# An antibody Fv against Granulicatella acylphosphatase

The target, acylphosphatase from Granulicatella: MITRQIRVWGRVQGVGFRFFTQQLAIQLEITGTVQNKMDGSVLAVAQGEPNAVNRFIERVKASTSPYGRVDRYEECSLMDAPLFTKFEII

The starting Fv: VH: QVQLVESGGGLVQPGGSLRLSCAASGFTFSSYAMSWVRQAPGKGLEWVSAILDDGSATYYADSVKGRFTISRDNSKNTLYLQMNSLRAEDTAVYYCARINTSDDPGGAMDVWGQGTLVTVSS VL: QSALTQPASVSGSPGQSITISCTGTSSDVGRYLVVSWYQQHPGKAPKLMIYGNSGRPSGVSNRFSGSKSGNTASLTISGLQAGDEADYYCSSDDVIDRVVVFGTGTKVEIK

Backbone model:
């Protein structure tokens, strides 16, 4: 199991982005979190099977919301992440 | 009180043009994405086009790409569909619909107009 | 080609429960994540019945419930009434191609 983090900027708040991201996570059996940040970005943490996490990250880069647009992103691996048991909007 | 009212339908010959309008009232029009959906007589629903709340992106079904143009004027609370190069298969009732894009419920067409009939016949 | 397939019709007796299926033809990751359901009586505009796979708008009876498992969404109508006789459509977004898709439609008949 791996844990990765991605932060996206663009048209990513007010477009259902967190809800679509949660549904994608459920489809891929990903646990973790997604949250809006004060600077207008969205931060997602994804934990699961490596191939599933990588597919999740690629879909987030292309915007999980059909009403959104990702202009920029930053991603990294988290080595000491806590265990997540579900995918939550926080 | 939330209402969408379509207008501009009518009889037109193949190759002709029509412009549909959808007047919105009872809500903040500029906060919602909008869609056109059509229904040929006796047939199912077919999505036509959508436009983001600020007009920054537009999307089209393959069947209408290059012929139809969706637009909006947020100062007039009005959605438009310019239909060019009309064909017999474009005959349908055209509905205007509001897309709810709030973060929690996801995208759904939560408000619909009553439709305007477009008939394309020689 | 329809990307969301529904049965052409479903029938039931008053008071019975029925379920309408909506199955996507693509298994691509990220397609058809969020399903909505619409009711349409003859000559009327569609009405949103279910959003977000299972959410119910204010003013829609709790006899209507939605669910999604894998590539199949379901609309269940419990306590079937004459007023439920209508056409029902599922819909979803194709977030990859940036288009909206409606299902093929299901006529609900009361016997």
């Amino acid at each position: 199991m791996i844990t990765r983090q991605i932060r996206v900027w663009g048209r990513v708040q007010g477009v259902g982005f967190r809800f679509f991201t949660q549904q994608l996570a459920i489809q891929l059996e990903i646990t973790g979190t997604v949250q809006n940040k004060m600077d207008g970005s969205v931060l997602a943490v994804a934990q699961g099977e490596p191939n599933a996490v990588n597919r999740f990250i690629e879909r987030v880069k292309a915007s999980t919301s059909p009403y959104g647009r990702v202009d920029r992103y930053e991603e990294c691996s988290l080595m000491d992440a806590p265990l997540f048991t579900k995918f939550e909007i926080i | 009180q939330v209402q969408l009212v379509e207008s501009g339908g009518g009889l037109v010959q193949p190759g002709g043009s029509l412009r549909l309008s959808c007047a919105a009232s009872g809500f903040t029009f500029s906060s919602y994405a909008m869609s056109w959906v059509r229904q040929a007589p006796g047939k199912g629903l077919e999505w036509v086009s959508a436009i983001l709340d600020d007009g920054s992106a537009t999307y089209y079904a393959d069947s209408v790409k290059g012929r139809f143009t969706i637009s909006r004027d947020n100062s007039k609370n009005t959605l438009y569909l310019q239909m060019n190069s009309l064909r017999a298969e474009d005959t349908a009732v055209y509905y205007c619909a509001r897309i709810n894009t709030s973060d929690d419920p996801g995208g759904a067409m939560d408000v619909w107009g009553q439709g305007t009939l477009v008939t394309v016949s020689s | 080609q329809s990307a969301l397939t529904q049965p052409a019709s479903v029938s039931g007796s008053p008071g019975q429960s029925i379920t309408i299926s909506c199955t996507g033809t693509s298994s691509d990751v990220g397609r058809y994540l969020v399903v909505s359901w619409y009711q349409q009586h003859p000559g009327k505009a569609p009405k949103l019945m279910i959003y977000g796979n299972s959410g119910r708008p204010s003013g829609v009876s709790n006899r209507f419930s939605g669910s999604k498992s894998g590539n199949t969404a379901s609309l269940t109508i419990s306590g079937l009434q004459a007023g439920d006789e209508a056409d029902y459509y599922c819909s979803s977004d194709d977030v990859i191609d940036r288009v909206v898709v409606f299902g093929t439609g299901t006529k609900v008949e009361i016997k």

The site combines a helical face, carrying target Arg18, Phe19, Phe20, Gln23 and Leu24, with the Gly14–Gly16 loop and the loop holding Pro66 and Tyr67. The heavy chain meets target Arg11, Arg18 and Tyr67, while the light chain lies along the helical face and reaches Pro66.

All structures and binding outcomes here are computed, with nothing measured. Residues are numbered sequentially along each chain.

## Around the target's Pro66–Tyr67 loop

The first step, heavy-chain G107L, is predicted to stabilize the complex. The CDR-H3 glycine only grazes target Tyr67, whereas leucine lies against Phe20, Pro66 and Tyr67. Covering this hydrophobic patch apparently outweighs losing the salt bridge from heavy-chain Asp54 to target Arg11 and the hydrogen bond from light-chain Asp93 to target Tyr67. This design becomes the running best.

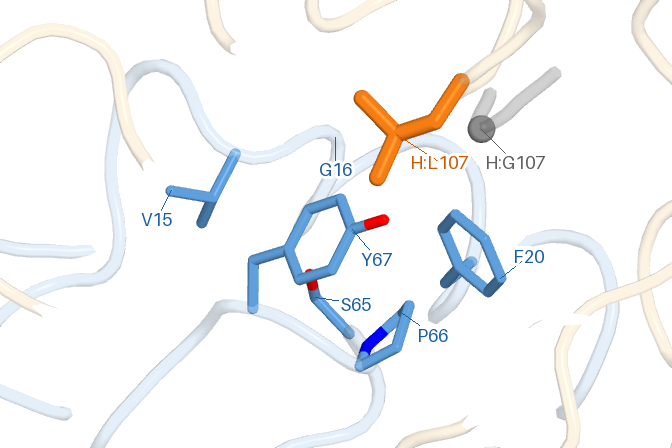
Heavy-chain G107L, with the old residue gray and the new one orange, near target Phe20, Pro66 and Tyr67 in blue. In every panel, a dashed line is a polar contact in that particular model; a bond that most other predictions lack is treated as absent in the text.

Heavy-chain S102D with light-chain V95I leaves predicted affinity about level. Heavy-chain residue 102 stays at the fringe of the target's Gly14–Gly16 loop. The isoleucine keeps valine's contacts with target Phe20 and Pro66 and adds Thr64, without evident benefit. Neither substitution is kept.

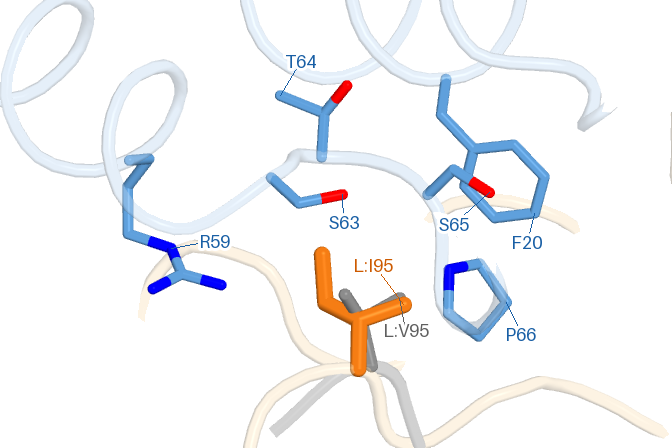
Light-chain V95I beside target Phe20, Thr64 and Pro66.

With heavy-chain L52F and P105S, predicted affinity falls, and the pair is dropped. Phenylalanine rests against target Arg11 and Tyr67 as leucine does, and serine, like proline, only brushes target Phe19. The contacts do not explain the loss.

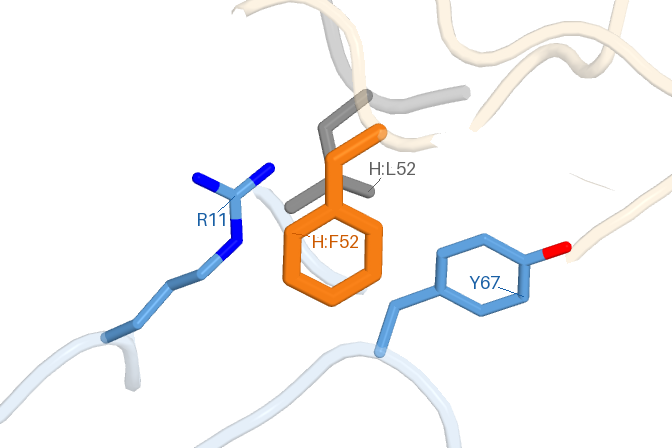
Heavy-chain L52F with target Arg11 and Tyr67.

Heavy-chain L52G is predicted to destabilize the complex severely. Glycine gives up the contacts with target Arg11 and Tyr67, and a new hydrogen bond from heavy-chain Tyr59 to the target's Tyr67 backbone does not compensate. This CDR-H2 position seems to need a side chain to fill the space, so leucine stays.

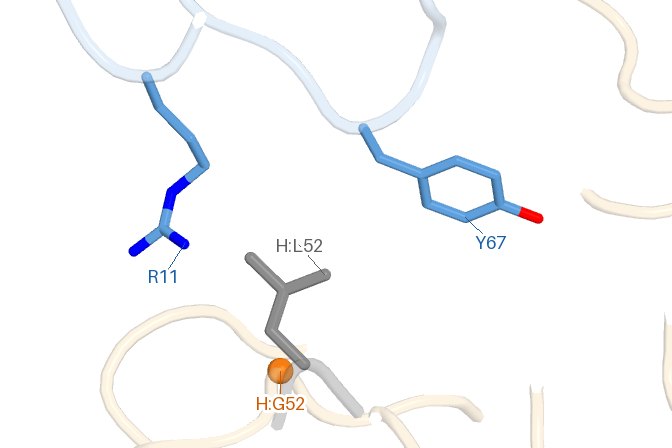
Heavy-chain L52G with target Arg11 and Tyr67.

Light-chain R98H makes little difference to predicted affinity. Arginine hydrogen-bonds to the backbone of target Pro66 and Gly68. Histidine loses the Gly68 bond but keeps the one to Pro66 and leans on that residue, plausibly an even trade. The running best retains arginine.

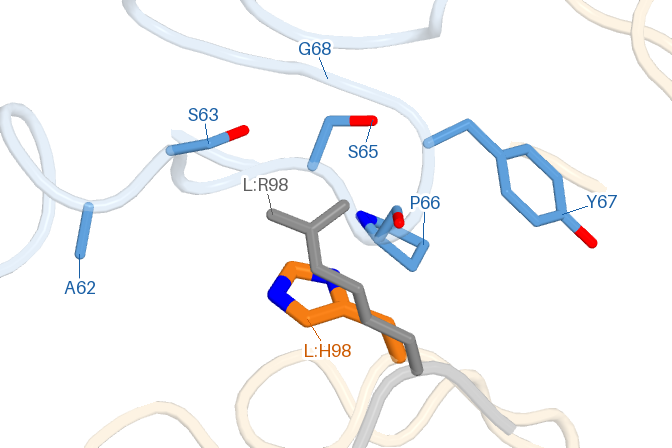
Light-chain R98H near target Pro66, Tyr67 and Gly68.

## CDR-H3 and the light-chain loops

Heavy-chain D104W and light-chain V29F together send predicted affinity sharply down. Tryptophan exchanges a salt bridge with target Arg18 for contact with Phe19, and neighboring heavy-chain Asp103 loses its hydrogen bond to the target's Gly14 backbone. The light-chain phenylalanine reaches target Leu24 as well as Leu28. Lost polar bonds or the bulk of either ring could be responsible, and both substitutions are discarded.

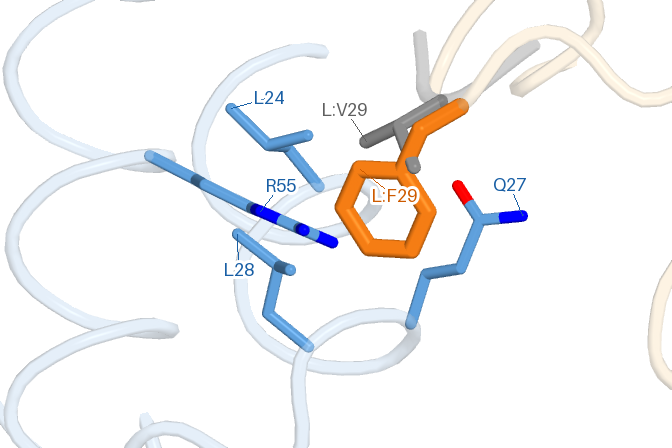
Light-chain V29F beside target Leu24, Gln27, Leu28 and Arg55.

The next step, heavy-chain I99F, is predicted to destabilize the complex greatly. Isoleucine sits against target Tyr67, yet the larger phenylalanine hardly reaches it. Heavy-chain Leu107 also leaves target Phe20, and heavy-chain Asp103 loses hydrogen bonds to target Gly14 and Asn36. Although CDR-L3 gains contacts, the ring probably disturbs the seating of CDR-H3, and it is not kept.

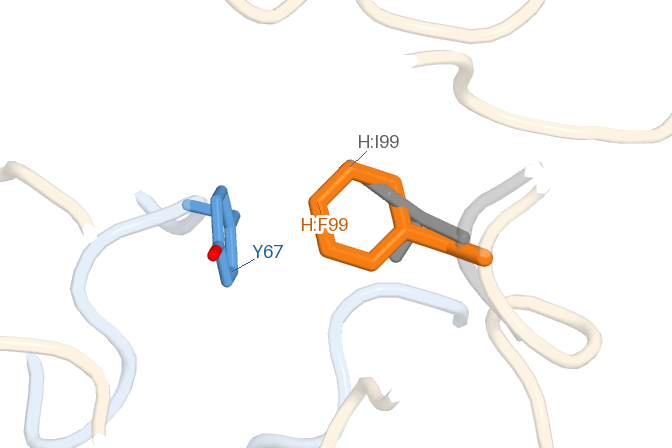
Heavy-chain I99F with target Tyr67.

Pairing heavy-chain D103Q with light-chain R98Y lowers predicted affinity. The aspartate hydrogen-bonds to the backbone of target Gly14, Val15 and Gly16 and to Asn36, and forms a salt bridge with Arg18. Backbone amides beside an arginine make a natural home for a carboxylate, and neutral glutamine finds no lasting contact. The tyrosine likewise loses arginine's bonds to target Pro66 and Gly68. Either loss could matter, and the running best stands.

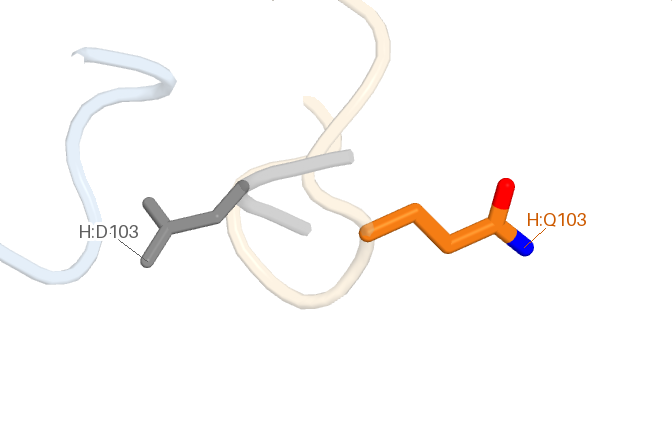
Heavy-chain D103Q, with the old binder laid onto the new pose and no target residue near enough to draw.

With heavy-chain I99V and light-chain G30E, predicted affinity rises. The CDR-L1 glycine offers a backbone hydrogen bond to target Gln27, whereas glutamate lies against Leu24 and Arg55 and forms salt bridges with Arg55 and Arg59. The smaller heavy-chain valine only skims target Tyr67, and light-chain Val29 leaves target Leu28. Charge pairing is the likelier source of the gain, though the step does not isolate it. Both substitutions are carried forward.

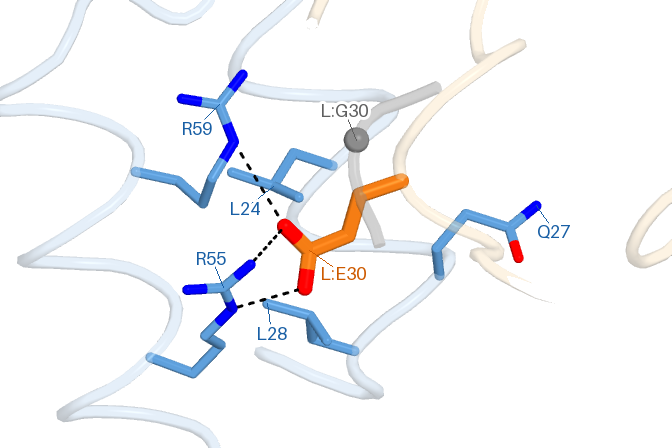
Light-chain G30E among target Leu24, Gln27, Arg55 and Arg59.

## Over target Phe19 and Phe20

Heavy-chain L107F is predicted to destabilize the complex. Phenylalanine keeps leucine's contacts with target Phe20, Pro66 and Tyr67 and adds Val15, so contacts alone do not account for the result. A rigid ring may fit this space less comfortably than leucine, which remains.

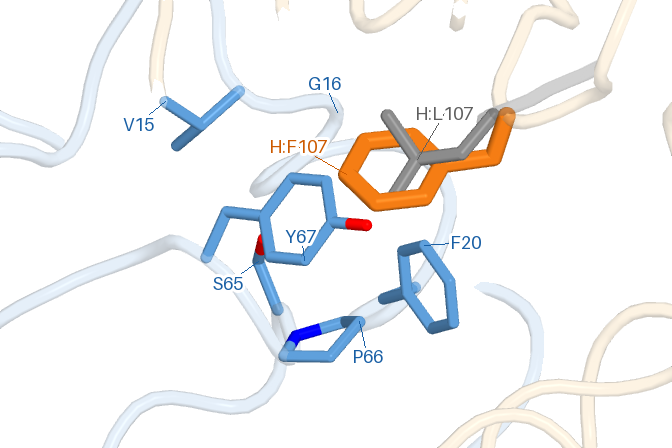
Heavy-chain L107F near target Val15, Phe20, Pro66 and Tyr67.

Light-chain G52V brings a steep fall in predicted affinity. Valine presses against target Phe19, which the CDR-L2 glycine scarcely meets. Meanwhile light-chain Val34 loses target Phe19, light-chain Asp93 loses target Pro66, and heavy-chain Asp104 loses its salt bridge with target Arg18. The added bulk seems to wedge the surfaces apart, and glycine is retained.

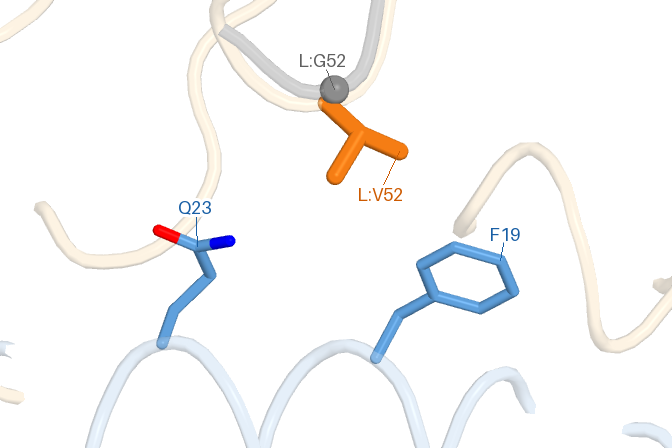
Light-chain G52V beside target Phe19 and Gln23.

Heavy-chain P105Y with light-chain D93P is predicted to stabilize the complex, and both enter the running best. The tyrosine makes no persistent target contact, the new proline touches target Phe20 and Pro66 just as aspartate does, and the salt bridge from heavy-chain Asp104 to target Arg18 disappears. The contacts leave the gain unexplained. Removing a charge from a hydrophobic patch may help, as may a change in either loop's shape.

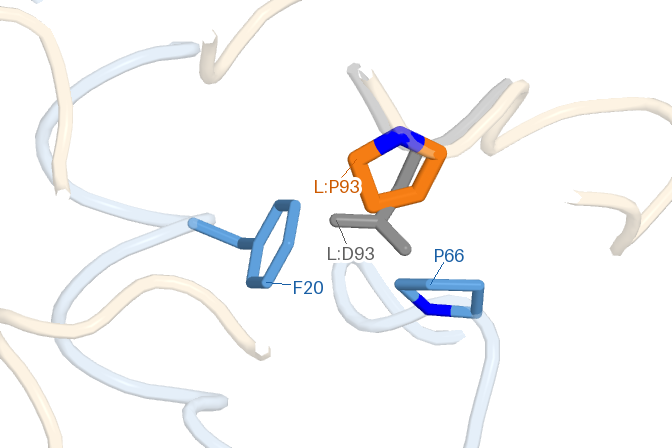
Light-chain D93P with target Phe20 and Pro66.

## The heavy chain from target Arg11 to Arg18

After heavy-chain T101N, predicted affinity is essentially unchanged. Threonine only skirts target Gly14, Val15 and Gly16, so there is presumably little to lose when asparagine fails to engage them. The substitution is not adopted.

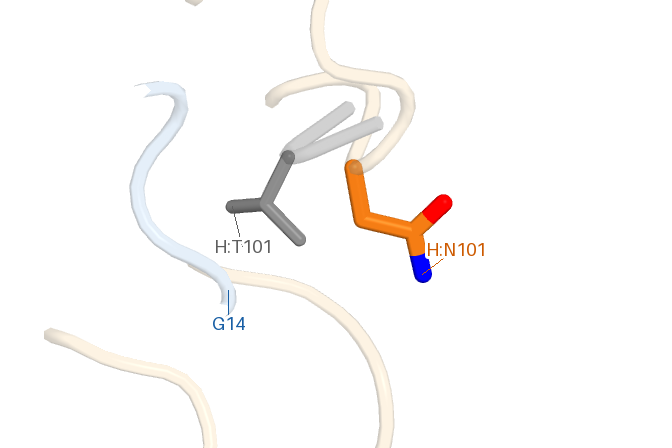
Heavy-chain T101N near target Gly14.

Combining heavy-chain L52Y and G106H makes predicted affinity fall. Tyrosine keeps the contacts with target Arg11 and Tyr67 and adds a hydrogen bond to the Tyr67 backbone, while histidine settles against target Phe19. However, heavy-chain Asp103 no longer lies against target Arg18, and light-chain Val34 loses target Gln23. Either larger residue may displace its neighbors, and neither is kept.

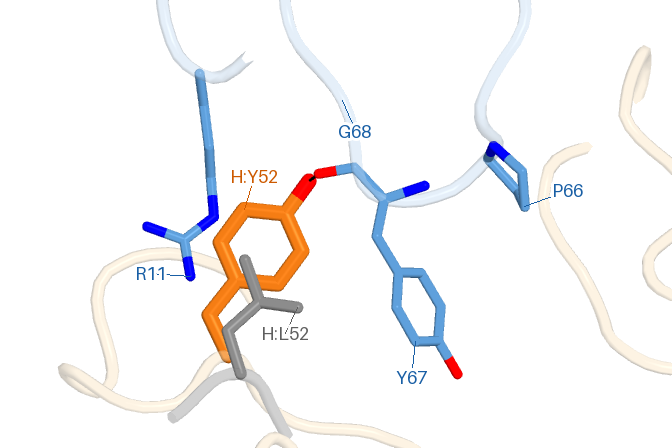
Heavy-chain L52Y beside target Arg11, Pro66, Tyr67 and Gly68.

Heavy-chain D103V with light-chain P93V is predicted to destabilize the complex. The heavy-chain valine touches target Arg18 and Phe19 but cannot form aspartate's salt bridge. The light-chain valine keeps target Pro66 and loses Phe20. Their effects cannot be separated, and the pair is set aside.

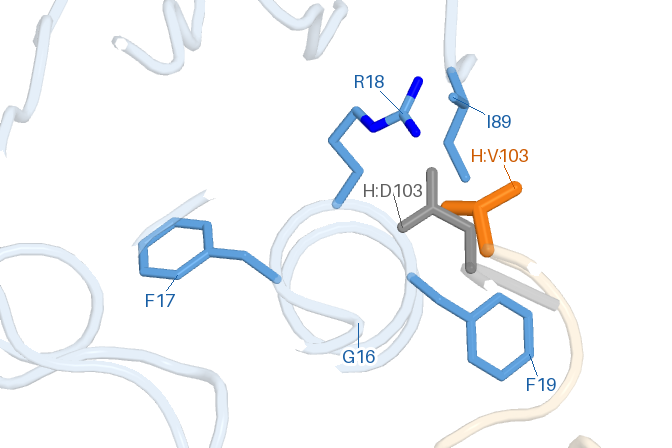
Heavy-chain D103V near target Gly16, Arg18 and Phe19.

## The whole interface

The best design overall carries heavy-chain I99V, P105Y and G107L with light-chain G30E and D93P. Its predicted affinity is far above that of the start, and its interface is modelled with confidence.

Its sequence: VH: QVQLVESGGGLVQPGGSLRLSCAASGFTFSSYAMSWVRQAPGKGLEWVSAILDDGSATYYADSVKGRFTISRDNSKNTLYLQMNSLRAEDTAVYYCARVNTSDDYGLAMDVWGQGTLVTVSS VL: QSALTQPASVSGSPGQSITISCTGTSSDVERYLVVSWYQQHPGKAPKLMIYGNSGRPSGVSNRFSGSKSGNTASLTISGLQAGDEADYYCSSPDVIDRVVVFGTGTKVEIK

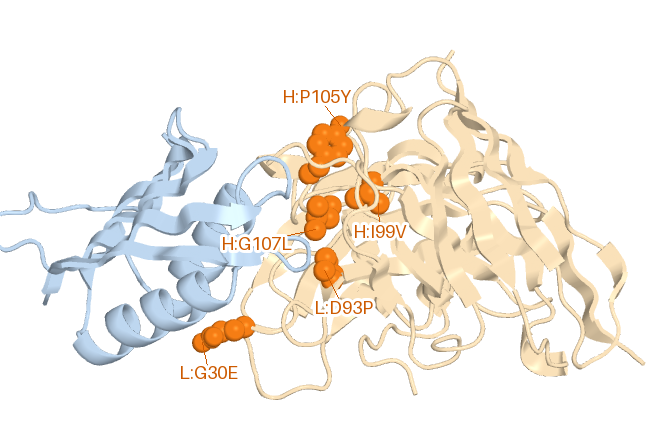
The final complex, with the target pale blue, the binder pale orange and the side chains that differ from the start as orange spheres.

The predictions favor moderately sized nonpolar side chains over target Phe20, Pro66 and Tyr67. The clearest case is heavy-chain Leu107, which outperforms both glycine and phenylalanine. Light-chain Pro93 and Val95 share this patch, and heavy-chain Leu52 spans target Tyr67 and Arg11. Light-chain Leu33 and Val34 cover the helical face.

Around that core, the favored design offers acidic residues to the target's arginines: light-chain Glu30 for Arg55 and Arg59, and heavy-chain Asp103 for Arg18, though the evidence for both comes from paired substitutions. At light-chain 98, either arginine or histidine can hydrogen-bond to the target backbone.

The predictions disfavor removing the side chain at heavy-chain 52, placing phenylalanine at heavy-chain 99 or 107, and enlarging light-chain Gly52 to valine. On this surface, a bulkier residue that gains a contact often comes with the loss of others nearby.